Shaping a nanobody against a Salmonella membrane protein

A largely helical surface that mixes hydrocarbon side chains with lysines and glutamates poses a chemical problem: a binder must cover the greasy parts without stranding polar groups away from water. Here that surface belongs to a membrane protein from Salmonella enterica I, possibly just one domain of it, and the binder is a nanobody. All structures and effects on binding are computed predictions, not measurements.

Target sequence: MRLIFQVMTFLNFGVSGNQRDKLRAGIYLLGVEDATEKKLWCGYDLFKTLTLNEIVYVSLKNKTNEELNSRAAELIINKLIEYPCNI

Starting nanobody: EVQLVESGGGTVQPGGSLRLSCEVSGTSVSSAAVGWDRQAPGKQRELVATIYINGLLEYADSVKGRFAISRDKDKNTVYLEMNNLKPEDTAVYYCDVERFEGDGFGYEHSWGQGTQVTVSS

In silico complex, binder last:
């Protein structure tokens, strides 16, 4: 069975008391941002890393159970594309 | 430890105004993403307004132009000014704070007990 990295898991790592879990969430988020910036969305020129990460984490709070079981990268990208290229 | 105390809720007529306050302790309102959520009976809790650390503001589409979020560094307080209130705005309003570690890799989320806003004719 193939495991996806769910929104719930991403958020749980981000709030963990374990610093390694927080780093895992941060590296996952950075990987999604780096892989998609300048292709699907543009924001590195507008925002520093902290601000991008704030925007993403804030966008993921209050998700339904269905959304919490979705791929984290999918919901992260859905927020990031609100910042389109060529503006 | 972050603590949040909301106040300013109440009952008003449609078209009325309220100002919500959230006194924060344990962190600075200028060092965290701060905001307001709301939850109406039987509905999912929804984001109303956020101020990010750098001062960027975001609002839910349903409140744009009617609500204004602000923060006061000296009083360590977050405000939500609500104007032209509608029955749809009836909800419990929660102040929330998300503190981020310096590089944004981890966060802590805190919220208050909420304050009731009721808009009825």
């Amino acid at each position: 069975m193939r495991l996806i990295f769910q929104v719930m898991t991403f958020l749980n790592f981000g709030v963990s008391g374990n610093q390694r879990d927080k780093l895992r969430a941060g590296i996952y988020l950075l990987g999604v941002e780096d892989a998609t910036e300048k292709k699907l969305w543009c924001g590195y020129d507008l925002f520093k890393t902290l601000t991008l990460n704030e925007i993403v984490y804030v966008s993921l709070k209050n998700k339904t159970n269905e959304e919490l079981n979705s791929r984290a990268a999918e919901l992260i990208i859905n927020k990031l594309i609100e910042y389109p290229c060529n503006i | 430890e972050v603590q949040l105390v909301e106040s300013g809720g109440g009952t008003v007529q449609p078209g009325g105004s309220l100002r919500l306050s959230c006194e924060v302790s344990g962190t600075s309102v200028s060092s965290a993403a701060v905001g307001w959520d709301r939850q109406a009976p039987g509905k999912q809790r929804e984001l109303v307004a956020t101020i990010y650390i750098n001062g960027l503001l975001e609002y839910a589409d349903s409140v744009k132009g009617r609500f204004a979020i602000s923060r006061d560094k000296d009083k360590n307080t977050v405000y939500l000014e609500m104007n032209n209130l509608k029955p749809e705005d009836t909800a419990v309003y929660y102040c929330d704070v998300e503190r981020f570690e310096g590089d944004g890799f981890g966060y802590e989320h805190s919220w208050g007990q909420g304050t009731q806003v009721t808009v009825s004719s």

Numbering runs sequentially along each chain and follows no antibody scheme. Every mutation is in the nanobody, and each mutant is compared with the working design, the best one so far.

L56→F enlarges a CDR2 leucine that rests on target F47. With this mutation, the modelled complex seems about as tightly bound. The ring keeps F47 and reaches target I55, but the added contact brings no clear benefit, so leucine stays.

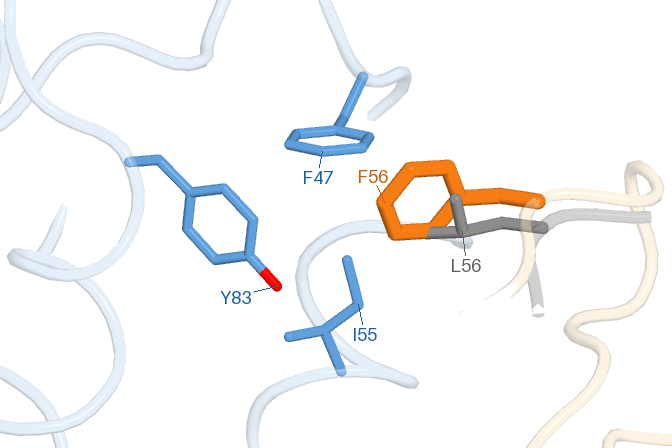
L56→F beside target F47, I55 and Y83, with the old side chain gray, the new one orange and target residues blue. Only one of the repeated predictions is pictured each time, with dashes for its possible hydrogen bonds; some don't hold up in repeat predictions, and the text doesn't count them.

Y107→G strips a CDR3 tyrosine that lies against target L11, G14, V15 and Y57 and shares a backbone hydrogen bond with G14. The predicted interaction weakens sharply, and the mutant has no reliable docked position. Glycine probably both empties a packing site and loosens the backbone.

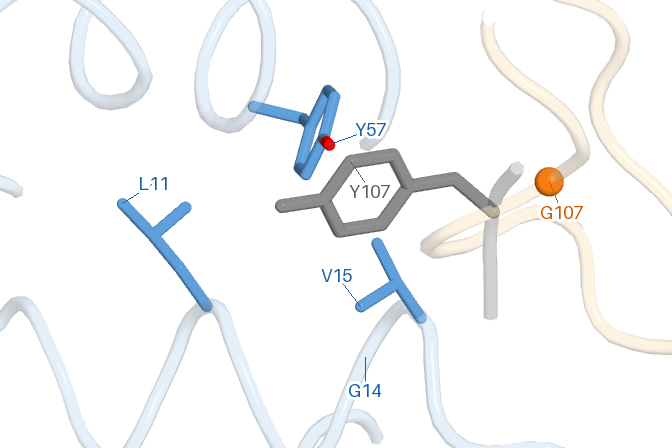
Y107→G with target L11, G14, V15 and Y57.

Y52→F removes the hydroxyl from a CDR2 ring that covers target E54, I55 and V58. The binder is predicted to be about equally potent at binding. Phenylalanine touches the same residues, suggesting that the hydroxyl adds little. Tyrosine is retained.

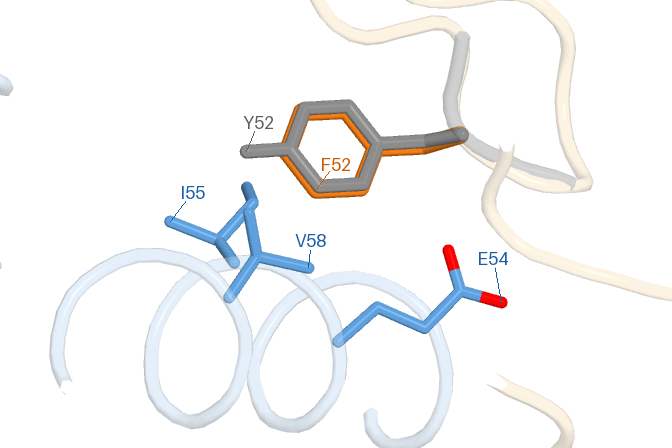
Y52→F with target E54, I55 and V58.

D96→L replaces a CDR3 aspartate that forms a salt bridge with target K61. Expected affinity is lower, and the binding pose becomes uncertain. Leucine cannot balance the lysine's charge, which may explain the loss.

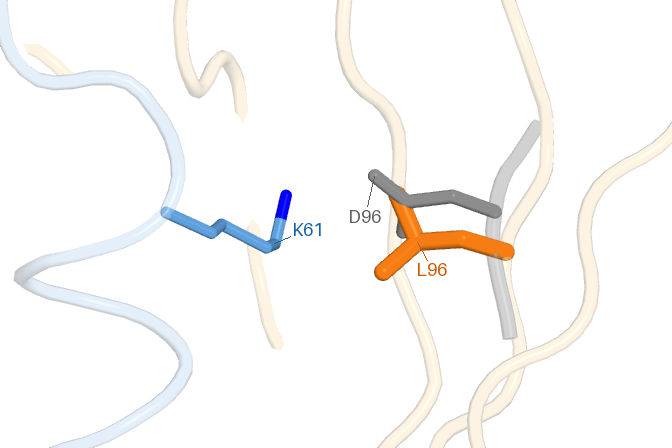
D96→L with target K61.

G104→T adds a side chain to a CDR3 glycine whose backbone hydrogen-bonds to target N53. Predicted affinity increases, and this mutant becomes the working design. Threonine keeps that bond and nestles against target K22 and L23, while neighbouring binder F105 moves off L23. The branched side chain likely fills spare room and may steady the loop.

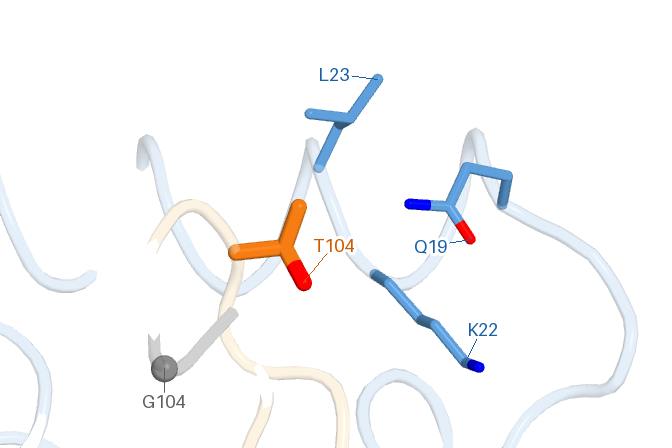
G104→T with target Q19, K22 and L23, the old binder laid onto the new pose.

Y52→D puts a short acid in place of the ring over target E54, I55 and V58. The modelled complex seems far more loosely bound, with no dependable pose. Aspartate presumably leaves the hydrophobic patch uncovered while bringing negative charge toward E54.

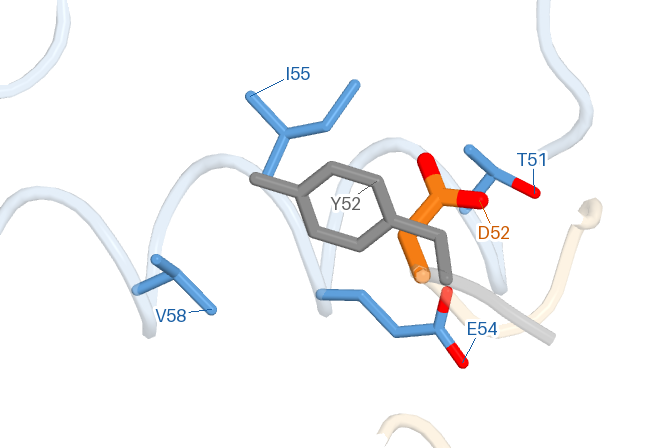
Y52→D with target T51, E54, I55 and V58, the mutant laid onto the earlier design's pose.

E101→P exchanges a CDR3 glutamate that pairs with target K22. The computed interaction weakens greatly. Proline makes no lasting target contact, binder T104 loses target L23, and binder F105 loses target F10. The salt bridge is gone, but these wider changes suggest that proline's constrained backbone distorts the loop.

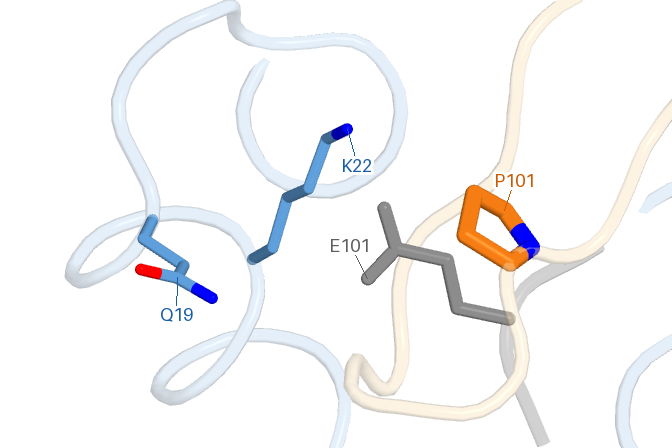
E101→P with target Q19 and K22.

I53→N makes a CDR2 position polar where isoleucine touches target L50 and E54 and bonds to E54 through its backbone. The binder is predicted to bind more potently, and the mutation joins G104→T in the working design. Asparagine preserves those contacts and adds hydrogen bonds to target T51 and E54. The backbone of binder A33 also bonds to E54, and binder N54 settles against T51. The amide probably satisfies polar groups that isoleucine could only cover.

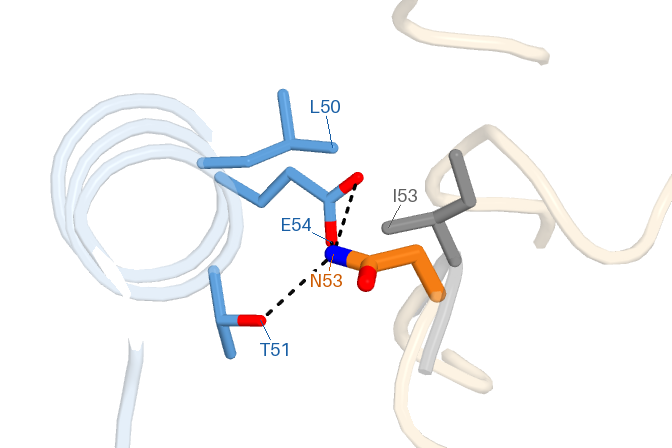
I53→N with target L50, T51 and E54.

F100→L shrinks a CDR3 ring that sits among target L50, N53, E54 and Y57. Predicted affinity is much lower, and no trustworthy pose emerges. Leucine is also hydrophobic, so the site seems to need the breadth or flatness of a ring.

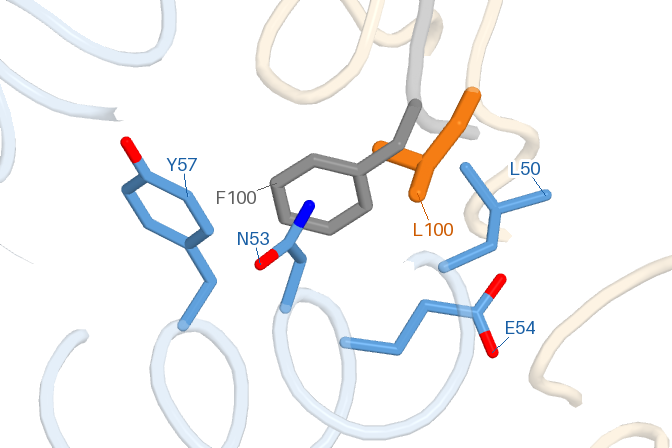
F100→L with target L50, N53, E54 and Y57.

F105→L alters a CDR3 phenylalanine now lodged among target F10, A25, L29, N53 and Y57, its backbone bonded to that of target K22. Computed affinity decreases steeply. Leucine touches only target G26, and binder T104 comes away from target K22 and L23. The ring apparently fills a pocket and holds the adjoining loop in place.

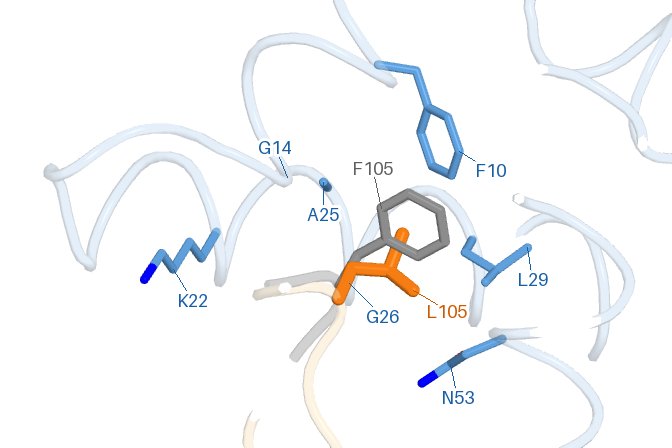
F105→L with target F10, G14, K22, A25, G26, L29 and N53.

Y107→G returns in the current working design, where the tyrosine hydrogen-bonds to the backbones of target L11 and G14 and lies against G14, V15 and Y57. The modelled complex again seems much looser and lacks a reliable pose. The gains at binder positions 53 and 104 evidently cannot make up for this side chain.

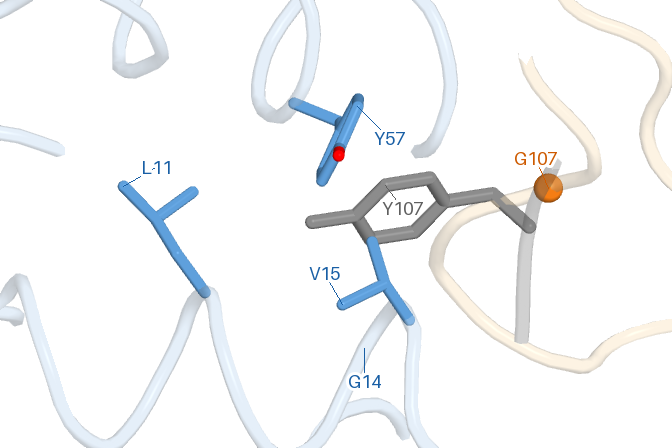
Y107→G with target L11, G14, V15 and Y57.

T104→A trims the threonine that touches target K22 and L23 and bonds through its backbone to target N53. The predicted interaction weakens markedly. Only the backbone bond survives at this position, and binder E101 and F105 lose their bonds to K22. A lone methyl seems too small to support the loop, perhaps while also lacking the original glycine's freedom to adapt.

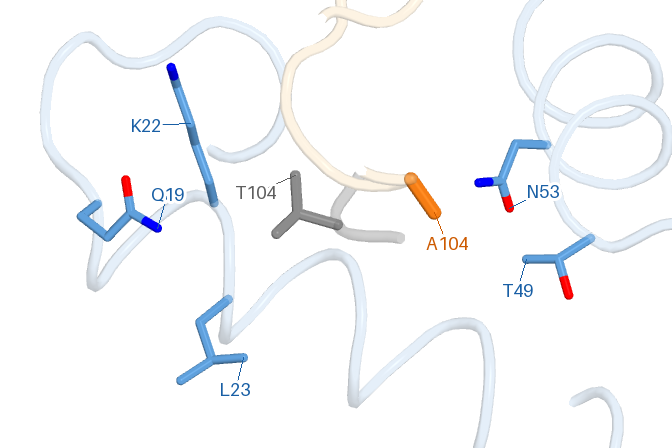
T104→A with target Q19, K22, L23, T49 and N53.

Y52→H offers a smaller, more polar ring in place of the tyrosine on target E54, I55 and V58. The binder is expected to be less potent at binding. Histidine keeps these contacts and even hydrogen-bonds to E54, although binder N53 slips off target L50. Taken with phenylalanine and aspartate, this suggests that hydrophobic coverage matters more here than an extra hydrogen bond.

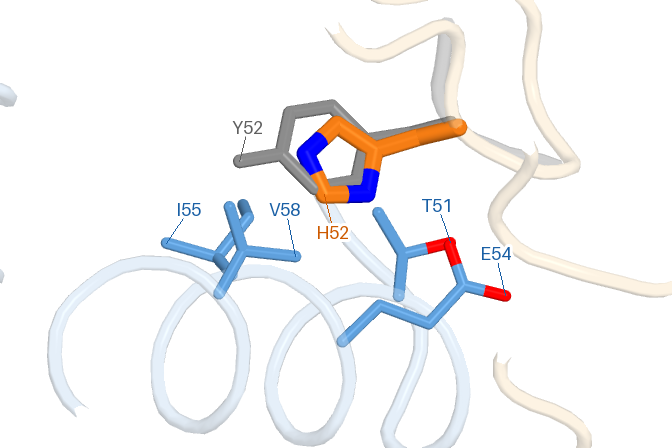
Y52→H with target T51, E54, I55 and V58.

E98→A shortens a CDR3 glutamate that leans on target Y57 and forms a salt bridge with target K61. Predicted affinity is higher, and the mutation is carried into the working design. Alanine still touches Y57, binder D96 gains a hydrogen bond to that tyrosine, and binder F105 reaches target V56, though binder F100 leaves target L50. With binder D37 and D96 already serving K61, another acid may have added mostly crowding and a cost for shedding water.

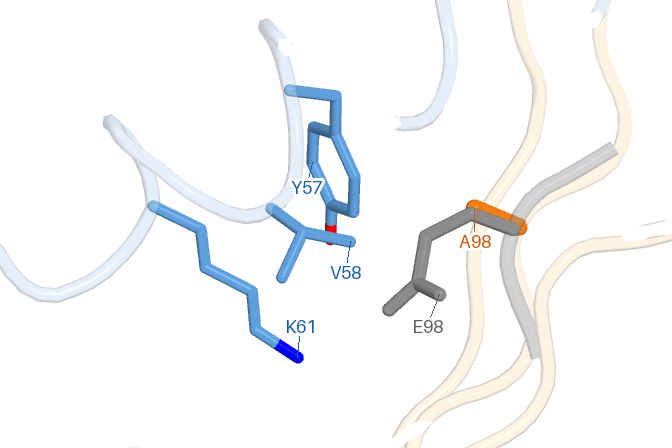
E98→A with target Y57, V58 and K61.

E101→V substitutes a branched hydrocarbon for the glutamate paired with target K22. Predicted affinity is roughly maintained, and glutamate stays. Valine has no persistent target contact, so the salt bridge appears dispensable. This supports the idea that proline's effect came from its backbone.

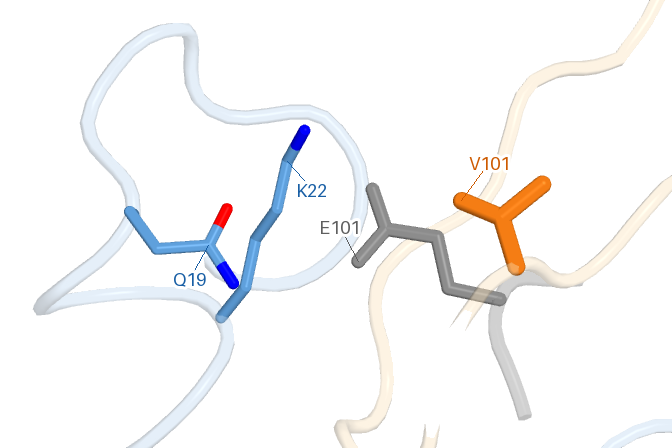
E101→V with target Q19 and K22.

N53→T changes the binder asparagine that touches target L50 and hydrogen-bonds to target T51 and E54. The modelled complex seems about as tight, so asparagine remains. Threonine keeps L50 and its bonds to E54, while binder N54 takes over bonding to T51. Although a few bonds elsewhere lapse, either small polar residue appears to serve.

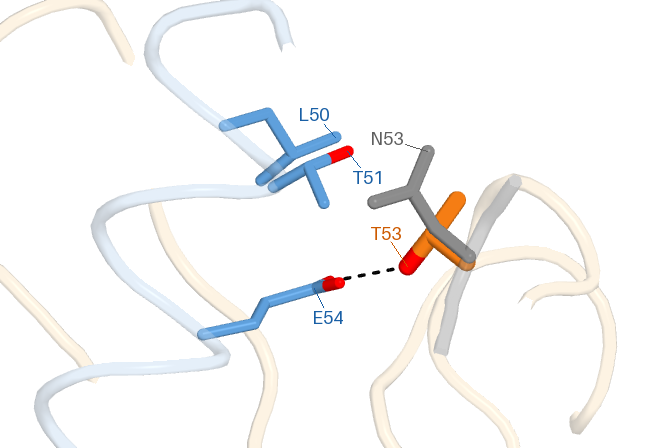
N53→T with target L50, T51 and E54.

F105→K places a flexible, charged chain where the ring contacts target F10, A25, L29, N53, V56 and Y57. The predicted interaction weakens severely. Lysine only grazes target K22, and binder T104 loses its contact with that residue. A positive charge is probably costly in this largely nonpolar pocket, and, like leucine, lysine cannot reproduce the ring's shape.

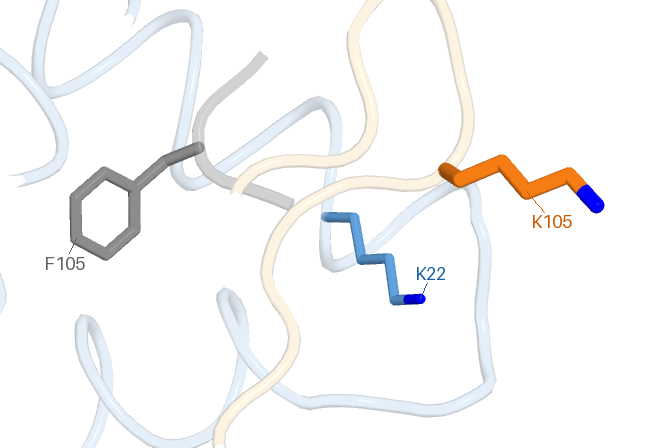
F105→K with target K22, the old binder laid onto the new pose.

N54→D gives a negative charge to a CDR2 asparagine resting on target T51. The binder is predicted to bind with about equal potency. Aspartate keeps the contact and adds a hydrogen bond to T51, a gain perhaps offset by the cost of drawing a charge out of water. The working design is unchanged.

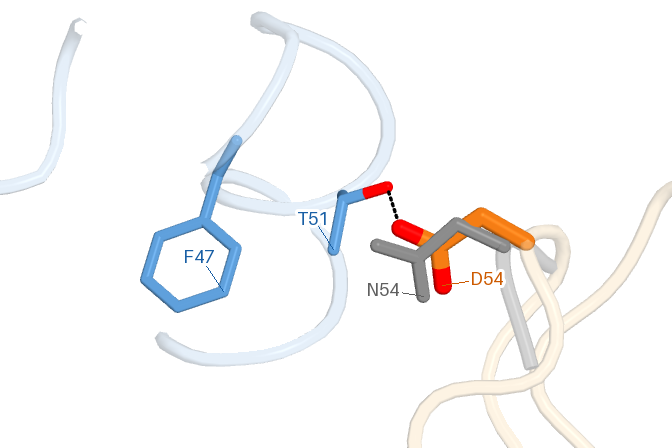
N54→D with target F47 and T51.

The best design overall carries I53→N/E98→A/G104→T. Its interface is modelled with confidence, and it is predicted to bind far better than the starting nanobody.

Final nanobody: EVQLVESGGGTVQPGGSLRLSCEVSGTSVSSAAVGWDRQAPGKQRELVATIYNNGLLEYADSVKGRFAISRDKDKNTVYLEMNNLKPEDTAVYYCDVARFEGDTFGYEHSWGQGTQVTVSS

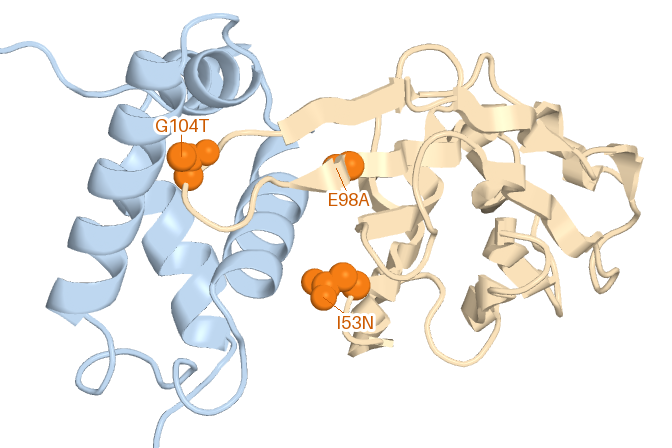
The final complex, with the target pale blue, the binder pale orange and the side chains that differ from the start as orange spheres.

For this target, the predictions favor a binder built on large aromatic side chains. Binder F100, F105 and Y107 surround target Y57 and extend onto the neighbouring helical surfaces, while tyrosine or phenylalanine at binder position 52 covers target I55 and V58. Around these rings, the preferred binder residues are asparagine or threonine at 53 to bond with target E54, threonine at 104 against target K22 and L23, aspartate at 96 facing target K61, and a small alanine at 98.

Binder positions 54, 56 and 101 allow some latitude. The predictions argue against replacing the rings with smaller or charged residues, and against leucine at 96, proline at 101 or alanine at 104. An added hydrogen bond or salt bridge does not by itself improve predicted binding, and seems most useful when the hydrophobic packing and loop shape around it are preserved.